# Side-chain replacements in a minibinder against a Bacillaceae methyltransferase

The target was a predicted SAM-dependent methyltransferase from Bacillaceae.

Target sequence: MNKPIKDIKIVIGAGEYVNNPGWIHTQEEELNLLDENTWQNRFAKSSLSAILAEHVWEHLTYEEGLEGAKICWEYLKPSGYIRCAVPDGYFPDESYQEIVQVGGPGPIEYPASSHKIVHNYQTLTKMFETAGYEVKLLEYCDEQGDFRQNERNGQDGVIFRSKKYDPRNQGDELTFPSLIVDAVKSG

Starting minibinder sequence: MDMTEQEIKDFVRENADWLKSELKRNGYSRIIDVDDMTDEELVDWFLEEKAKHPDYDFMVFLRFLFA

The two are predicted to dock like this:
Amino acid sequence: MNKPIKDIKIVIGAGEYVNNPGWIHTQEEELNLLDENTWQNRFAKSSLSAILAEHVWEHLTYEEGLEGAKICWEYLKPSGYIRCAVPDGYFPDESYQEIVQVGGPGPIEYPASSHKIVHNYQTLTKMFETAGYEVKLLEYCDEQGDFRQNERNGQDGVIFRSKKYDPRNQGDELTFPSLIVDAVKSG
Amino acid sequence: MDMTEQEIKDFVRENADWLKSELKRNGYSRIIDVDDMTDEELVDWFLEEKAKHPDYDFMVFLRFLFA
Repeated sequence: MNKPIKDIKIVIGAGEYVNNPGWIHTQEEELNLLDENTWQNRFAKSSLSAILAEHVWEHLTYEEGLEGAKICWEYLKPSGYIRCAVPDGYFPDESYQEIVQVGGPGPIEYPASSHKIVHNYQTLTKMFETAGYEVKLLEYCDEQGDFRQNERNGQDGVIFRSKKYDPRNQGDELTFPSLIVDAVKSG
Repeated sequence: MDMTEQEIKDFVRENADWLKSELKRNGYSRIIDVDDMTDEELVDWFLEEKAKHPDYDFMVFLRFLFA
């Protein structure tokens, strides 16, 4: 018998990389946000302390994203959370917005070609609140395009495409900010 | 202003772990053996890929590559 895991934290949509020590990294084929059977076969309901999703939700329509959030709700412990990072629709850079837009520029094999939505802090918050979460904004552009960030514990899930960790953002100006929130299962 | 070739090499060497992580996240492990690449092999790969998009500054190229 393997040792019991008391504090289960997972990364979804990780591809083949493992970038958060102590977290279980999964790929879409083995854990699908829109197929609860893949979750039910792997985890008990109310068993997860955290779910980290780096650049996953922009590949879902609003309605699919809401469905995924409701599935995650069932598998999170009370006070568990989703750390979600997506492209930011309020970032005021025309080249950035062209690259992240629905359908994206370039050949179908490039990542942005499968984008189905460009969220901003209002739409992403609304989606998670509709699914019952309390949303905490970690990094976002406001309606005027001004970048905001709040303090967070990096050991609670590292987002590589963030202000701190993305080397594209280390110059005097942001190059690729993400909208990053924690959606908390309060209660 | 675009980075010089030497500046690109330095950037790739300095950020190799992050760049390898993004390559693996985006499925490039199907094409190249990311875990076993030396820094010089990684530099060569990025220079070759950037050359396919000569109109992009390197940072804009990275937006495109890892959007």

All structures and binding effects described here were predicted by computation, and none was measured.

## Round 1: W18→F

The binder with W18→F ranked worse than the starting design. In binder helix 1, the tryptophan had rested against target F160, D166, P167 and R168 and hydrogen-bonded to the F160 backbone. The variant could not be placed reliably, perhaps because phenylalanine lacks both the larger ring and its NH donor.

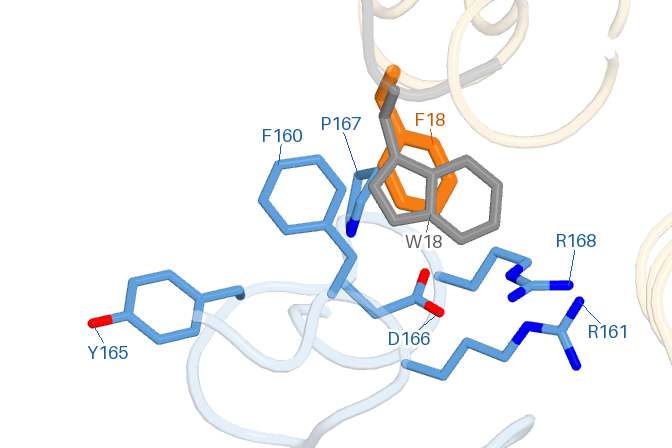
W18→F near target F160, D166, P167 and R168, with the old side chain gray, the new one orange and target residues blue. In every panel, a dashed line is a polar contact in that particular model; the discussion ignores those that don't recur across predictions.

## Round 2: E22→I

The predicted effect of E22→I was strongly negative. This helix 1 glutamate had formed a salt bridge with target R161, despite lying near the like-charged target E54. No dependable binding geometry emerged with isoleucine, suggesting that the charge pair outweighed the repulsion.

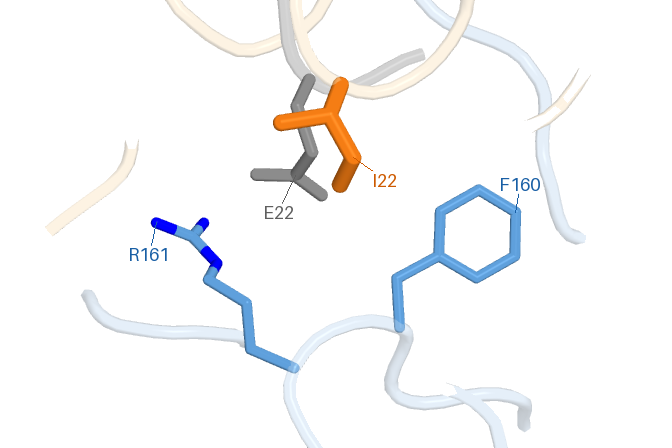
E22→I beside target F160 and R161.

## Round 3: F66→Q

With F66→Q, the modelled interface deteriorated. This residue in the binder's terminal loop kept its backbone hydrogen bond to target R161, while glutamine added packing against target R161, R168 and F176 and a hydrogen bond to R168. These gains did not explain the decline.

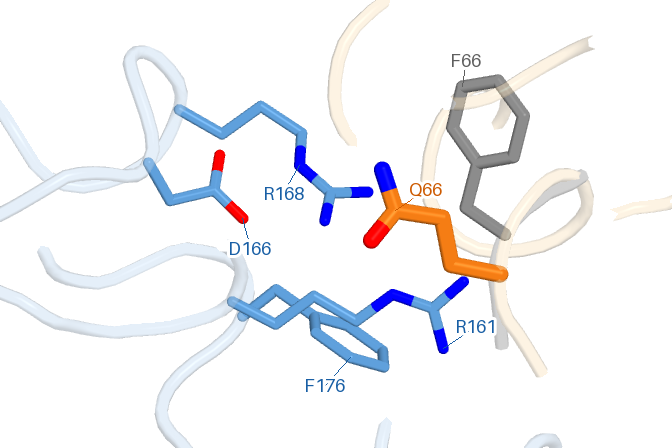
F66→Q among target R161, D166, R168 and F176.

## Round 4: F64→L

F64→L was predicted to be harmless, ranking about level with the starting design, which remained the current lead. Both side chains reached from helix 3 to target G106 and Y110, so an aromatic ring appeared unnecessary there.

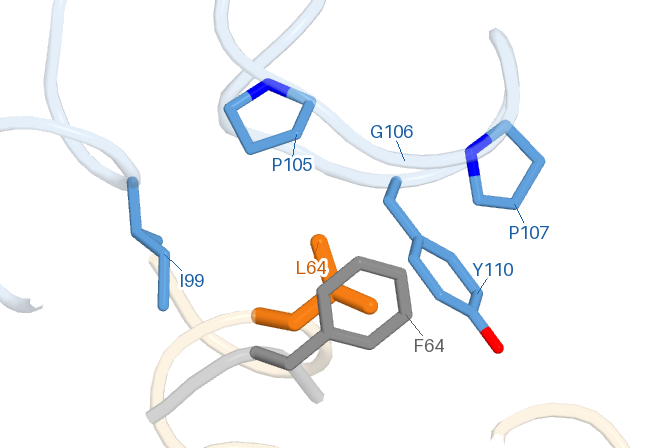
F64→L with target I99, P105, G106, P107 and Y110.

## Round 5: S21→G and F64→L

Together, S21→G and F64→L ranked better and became the current lead. In helix 1, serine had leaned on target Y17 and F160, whereas glycine only grazed Y17. Binder L64 now met target I99, P105 and Y110, and binder H53 and Y56 gained packing against Y110 and I99, respectively. Since leucine alone had been neutral, the benefit probably came from glycine or the combination, perhaps by letting the binder settle differently.

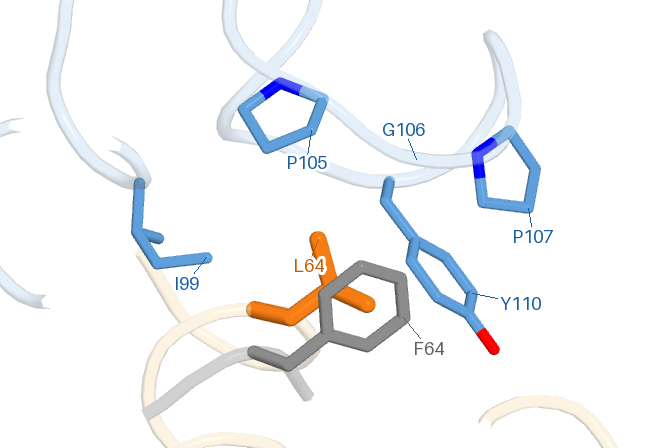
F64→L shown against target I99, P105, G106, P107 and Y110.

## Round 6: R25→Y and A67→M

The pair R25→Y and A67→M ranked far worse than the current lead. Tyrosine in helix 1 traded a salt bridge with target E54 for a hydrogen bond to its backbone. The terminal methionine reached target H55, P87, Y96, V100 and F176, but binder F11 lost target P167, and binder W18 lost its bond to the target F160 backbone. Either the missing charge or the added bulk could have been responsible.

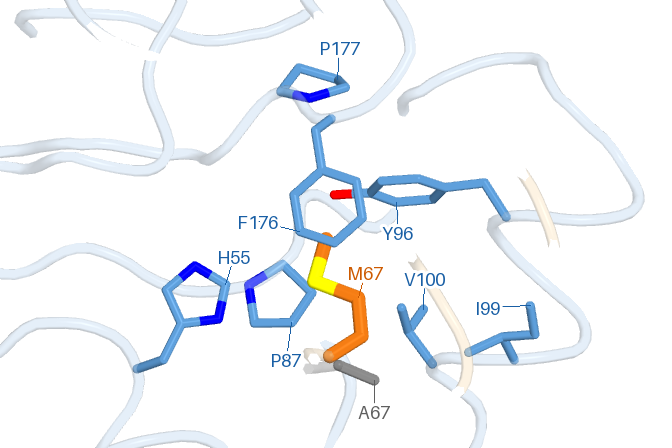
A67→M among target H55, P87, Y96, V100 and F176.

## Round 7: E49→R and F61→Y

The modelled interface deteriorated sharply with E49→R and F61→Y. The helix 2 glutamate had hydrogen-bonded to target Y110, while arginine found no lasting partner. Binder position 61, in helix 3, only brushed Y110 with either ring. Binder N26, Y28 and H53 also lost packing on target P111, Y110 and P107, respectively, suggesting that the pair loosened the hold on this stretch.

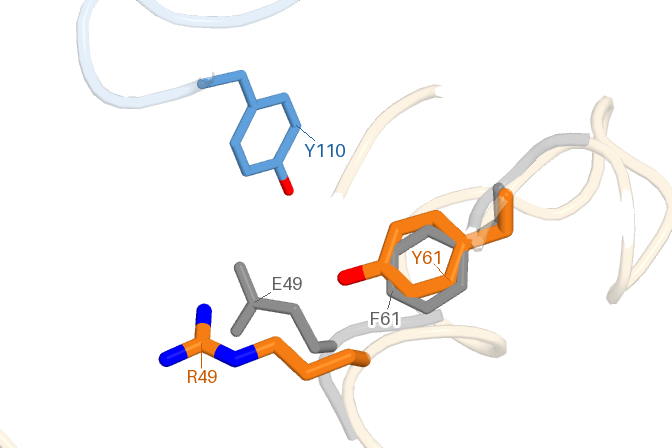
E49→R and F61→Y around target Y110.

## Round 8: K24→V and R25→P

K24→V with R25→P was predicted to be very harmful, and no reliable pose was found. Binder K24 had contacted target E16 and Y17, including a backbone-to-backbone hydrogen bond with E16, and binder R25 had paired with target E54. Proline removed that charge and may have distorted helix 1, though valine, also a poor helix former, could have contributed.

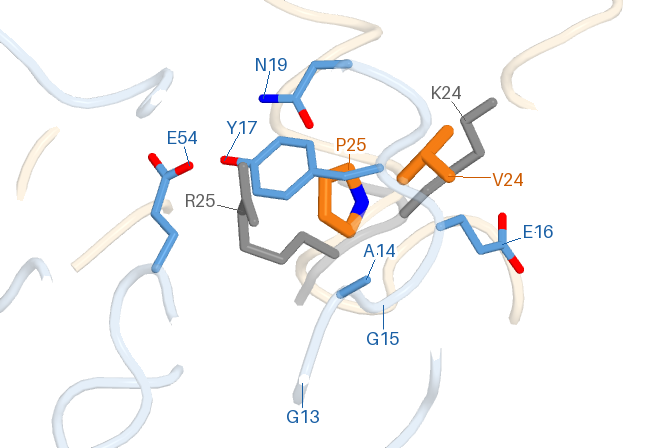
K24→V and R25→P near target E16, Y17, N19 and E54.

## Round 9: V60→T

V60→T had a positive predicted effect and joined the current lead. Like valine, threonine at this helix 3 position made only glancing contact with target S95 and I99. Binder N26 lost packing on target P111, as did binder Y56 and L64 on I99. A hydroxyl may suit the edge of an interface, but the contacts did not account for the gain.

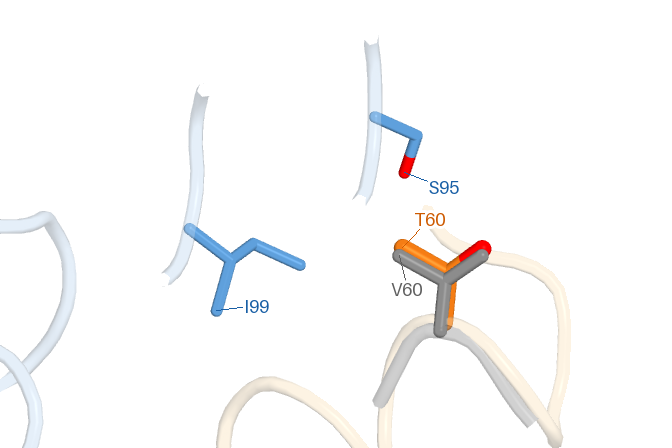
V60→T beside target S95 and I99.

## Round 10: F11→L and N15→K

Combining F11→L with N15→K gave a design that ranked far worse. Both original helix 1 residues had packed against target P167, and neither replacement held a steady contact. Binder W18 also lost its bond to the target F160 backbone and its packing on target D166. New contacts from binder N26 and L64 apparently did not compensate.

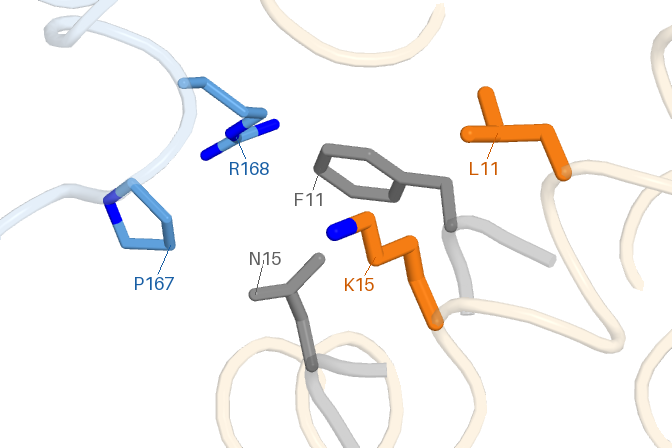
F11→L and N15→K next to target P167 and R168.

## Round 11: W18→Y and T60→L

The predicted effect of W18→Y with T60→L was strongly negative. The binder could not be positioned with confidence. Threonine had hardly engaged target S95 and I99, whereas tryptophan had spanned target F160 and D166 through R168. The resemblance to round 1 cast suspicion on losing the indole, although leucine's share was not separated.

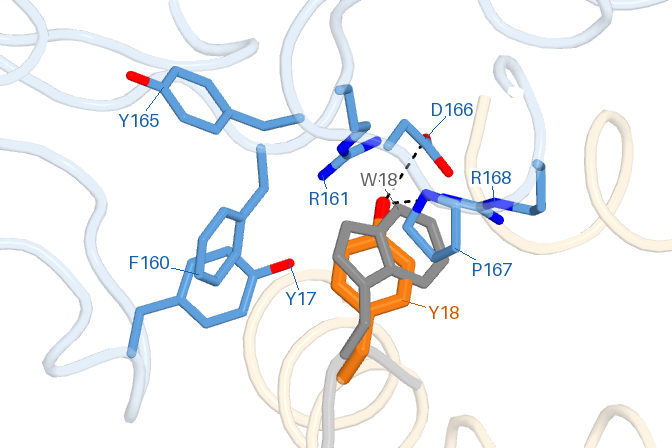
W18→Y amid target Y17, F160, D166, P167 and R168.

## Round 12: F11→Y and N26→D

With F11→Y and N26→D, the modelled interface improved, and both helix 1 replacements were carried forward. Tyrosine kept the ring contact with target P167 and added hydrogen bonds to the backbone of target P167 and R168. Aspartate turned a marginal contact with target R161 into a salt bridge. Each offered a plausible polar match, but neither was tested alone.

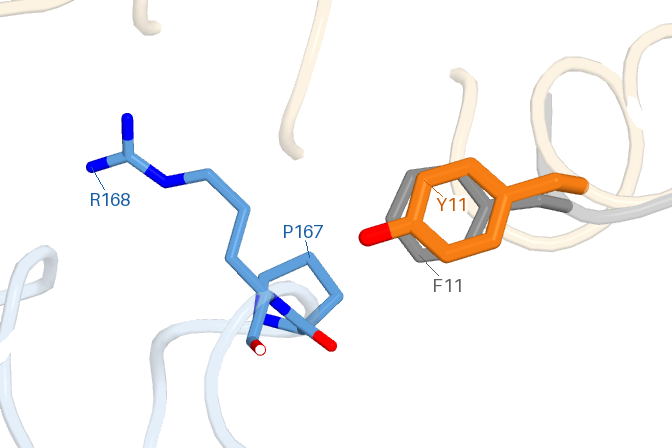
F11→Y alongside target P167 and R168.

## Round 13: W18→Y and R63→A

W18→Y plus R63→A ranked far worse than the current lead. The helix 3 arginine had formed a salt bridge with target D93, hydrogen-bonded to target S95 and T175, and lain against target Y96, I99 and F176. Alanine retained only F176. Tyrosine bonded to target D166 and R168 instead of the target F160 backbone, and binder Y11 lost its hold on target P167 and R168. Either disrupted patch could have driven the decline.

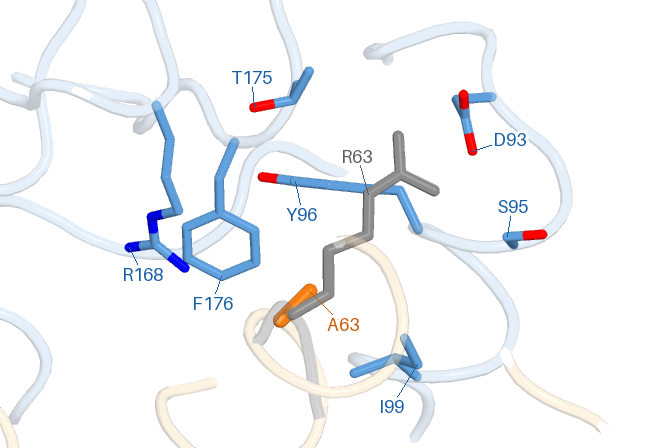
R63→A with target D93, S95, Y96, I99, T175 and F176.

## Round 14: R63→I and F66→L

The combination of R63→I and F66→L was predicted to be helpful and became the current lead. Isoleucine gave up arginine's polar bonds but packed against target Y96, I99, T175 and F176, suggesting that nonpolar bulk could suffice on this largely hydrophobic patch. The leucine backbone bonded to target R168 as well as R161, and binder W18 gained a bond to the target Y165 backbone while losing its packing on R168. The credit could not be divided between the replacements.

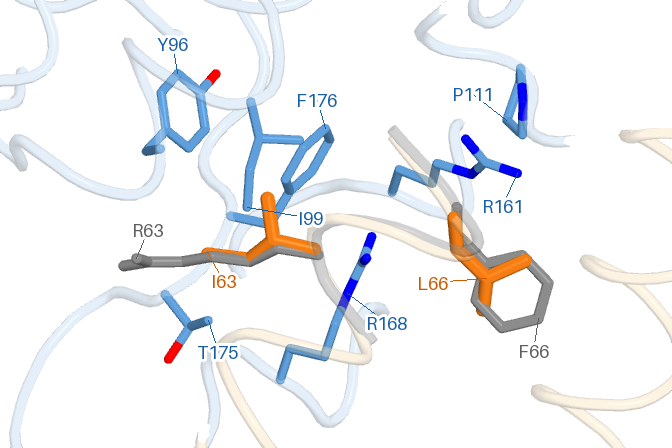
R63→I and F66→L among target Y96, I99, R161, R168, T175 and F176.

## Round 15: R25→N and L64→V

R25→N with L64→V ranked far worse, leaving no trustworthy bound arrangement. Binder R25 had reached target Y17 and formed the salt bridge with target E54, while binder L64 had covered target I99, P107 and Y110. Both new side chains were shorter and may have failed to reach those partners, and asparagine also lacked the charge.

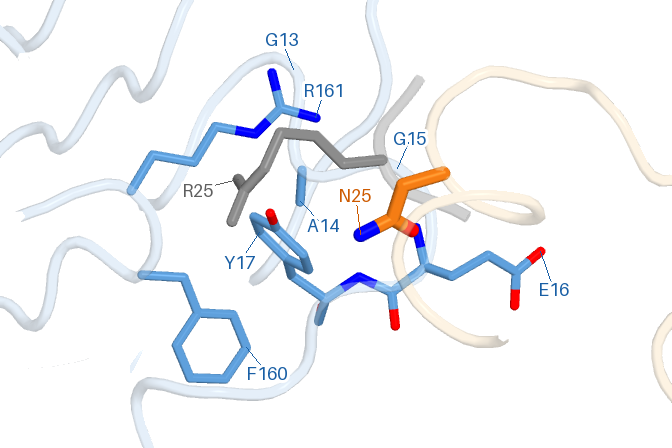
R25→N near target A14, E16, Y17, F160 and R161.

## Round 16: E22→Y

E22→Y was predicted to be harmful. Tyrosine packed more broadly and hydrogen-bonded to target N19 and E54, but the salt bridge to target R161 disappeared, and binder Y11 lost its contacts with target P167 and R168. Taken with round 2, this suggested that negative charge mattered more here than extra surface.

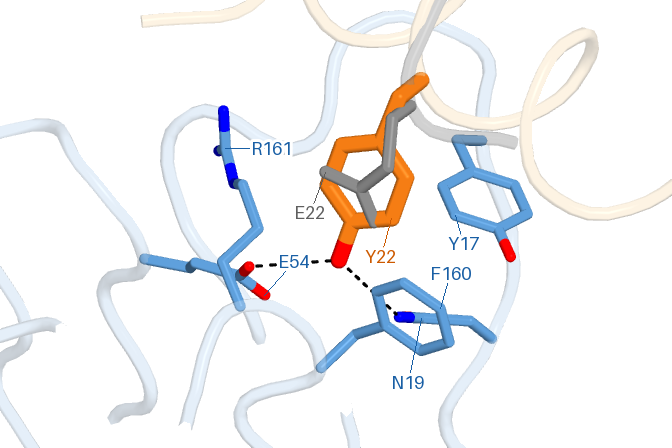
E22→Y among target Y17, N19, E54, F160 and R161.

## Round 17: D26→H

After D26→H, the modelled interface deteriorated. Histidine still touched target P111 and hydrogen-bonded to target R161, but the salt bridge was gone, as was the bond from binder W18 to the target Y165 backbone. A mostly neutral ring seemed a poorer partner for R161 than a carboxylate.

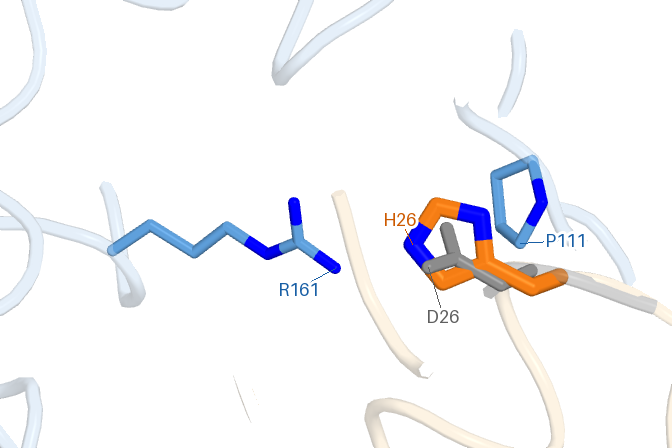
D26→H beside target P111 and R161.

## The final design and what the target favored

The design from round 14 was the best overall, ranking far better than the start with a confidently predicted interface. It carried F11→Y, S21→G, N26→D, V60→T, R63→I, F64→L and F66→L.

Final sequence: MDMTEQEIKDYVRENADWLKGELKRDGYSRIIDVDDMTDEELVDWFLEEKAKHPDYDFMTFLILLLA

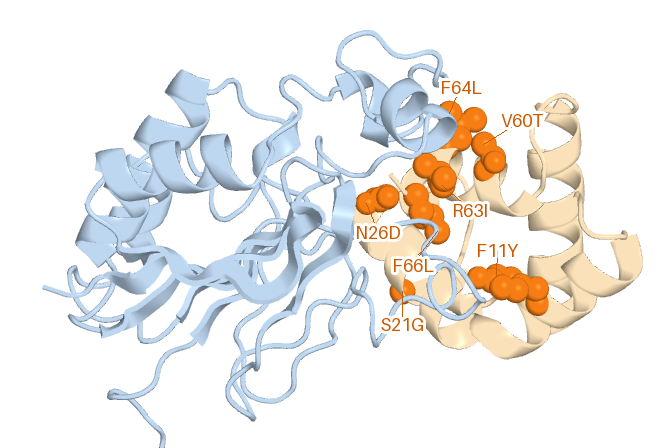
The whole final complex, with the target pale blue, the binder pale orange and side chains that differ from the start as orange spheres.

On binder helix 1, the predictions favored aromatic residues able to hydrogen-bond to the target backbone: tryptophan at 18 and, as part of a pair, tyrosine at 11, both against the target loop around P167. They also favored complementary charges, with acidic residues at binder positions 22 and 26 facing target R161, and arginine at 25 facing target E54. Glycine suited binder position 21 alongside leucine at 64.

Elsewhere, the preferred designs placed medium-sized hydrophobic side chains at binder position 63, against target Y96, I99 and F176, and at 64, against target I99 and Y110. They kept binder E49 bonded to Y110, and the best had threonine at 60 and leucine at 66, whose backbone engaged target R161 and R168.

The predictions argued against a smaller ring at binder position 18, loss of the acids at 22 or 26, and glutamine at 66. Replacing binder N15, K24, R25 or E49, or shrinking positions 11, 63 and 64 to leucine, alanine and valine, also fared badly, though only in paired replacements. Added contacts were a poor guide to predicted binding when they came at the cost of these charge pairs and backbone hydrogen bonds.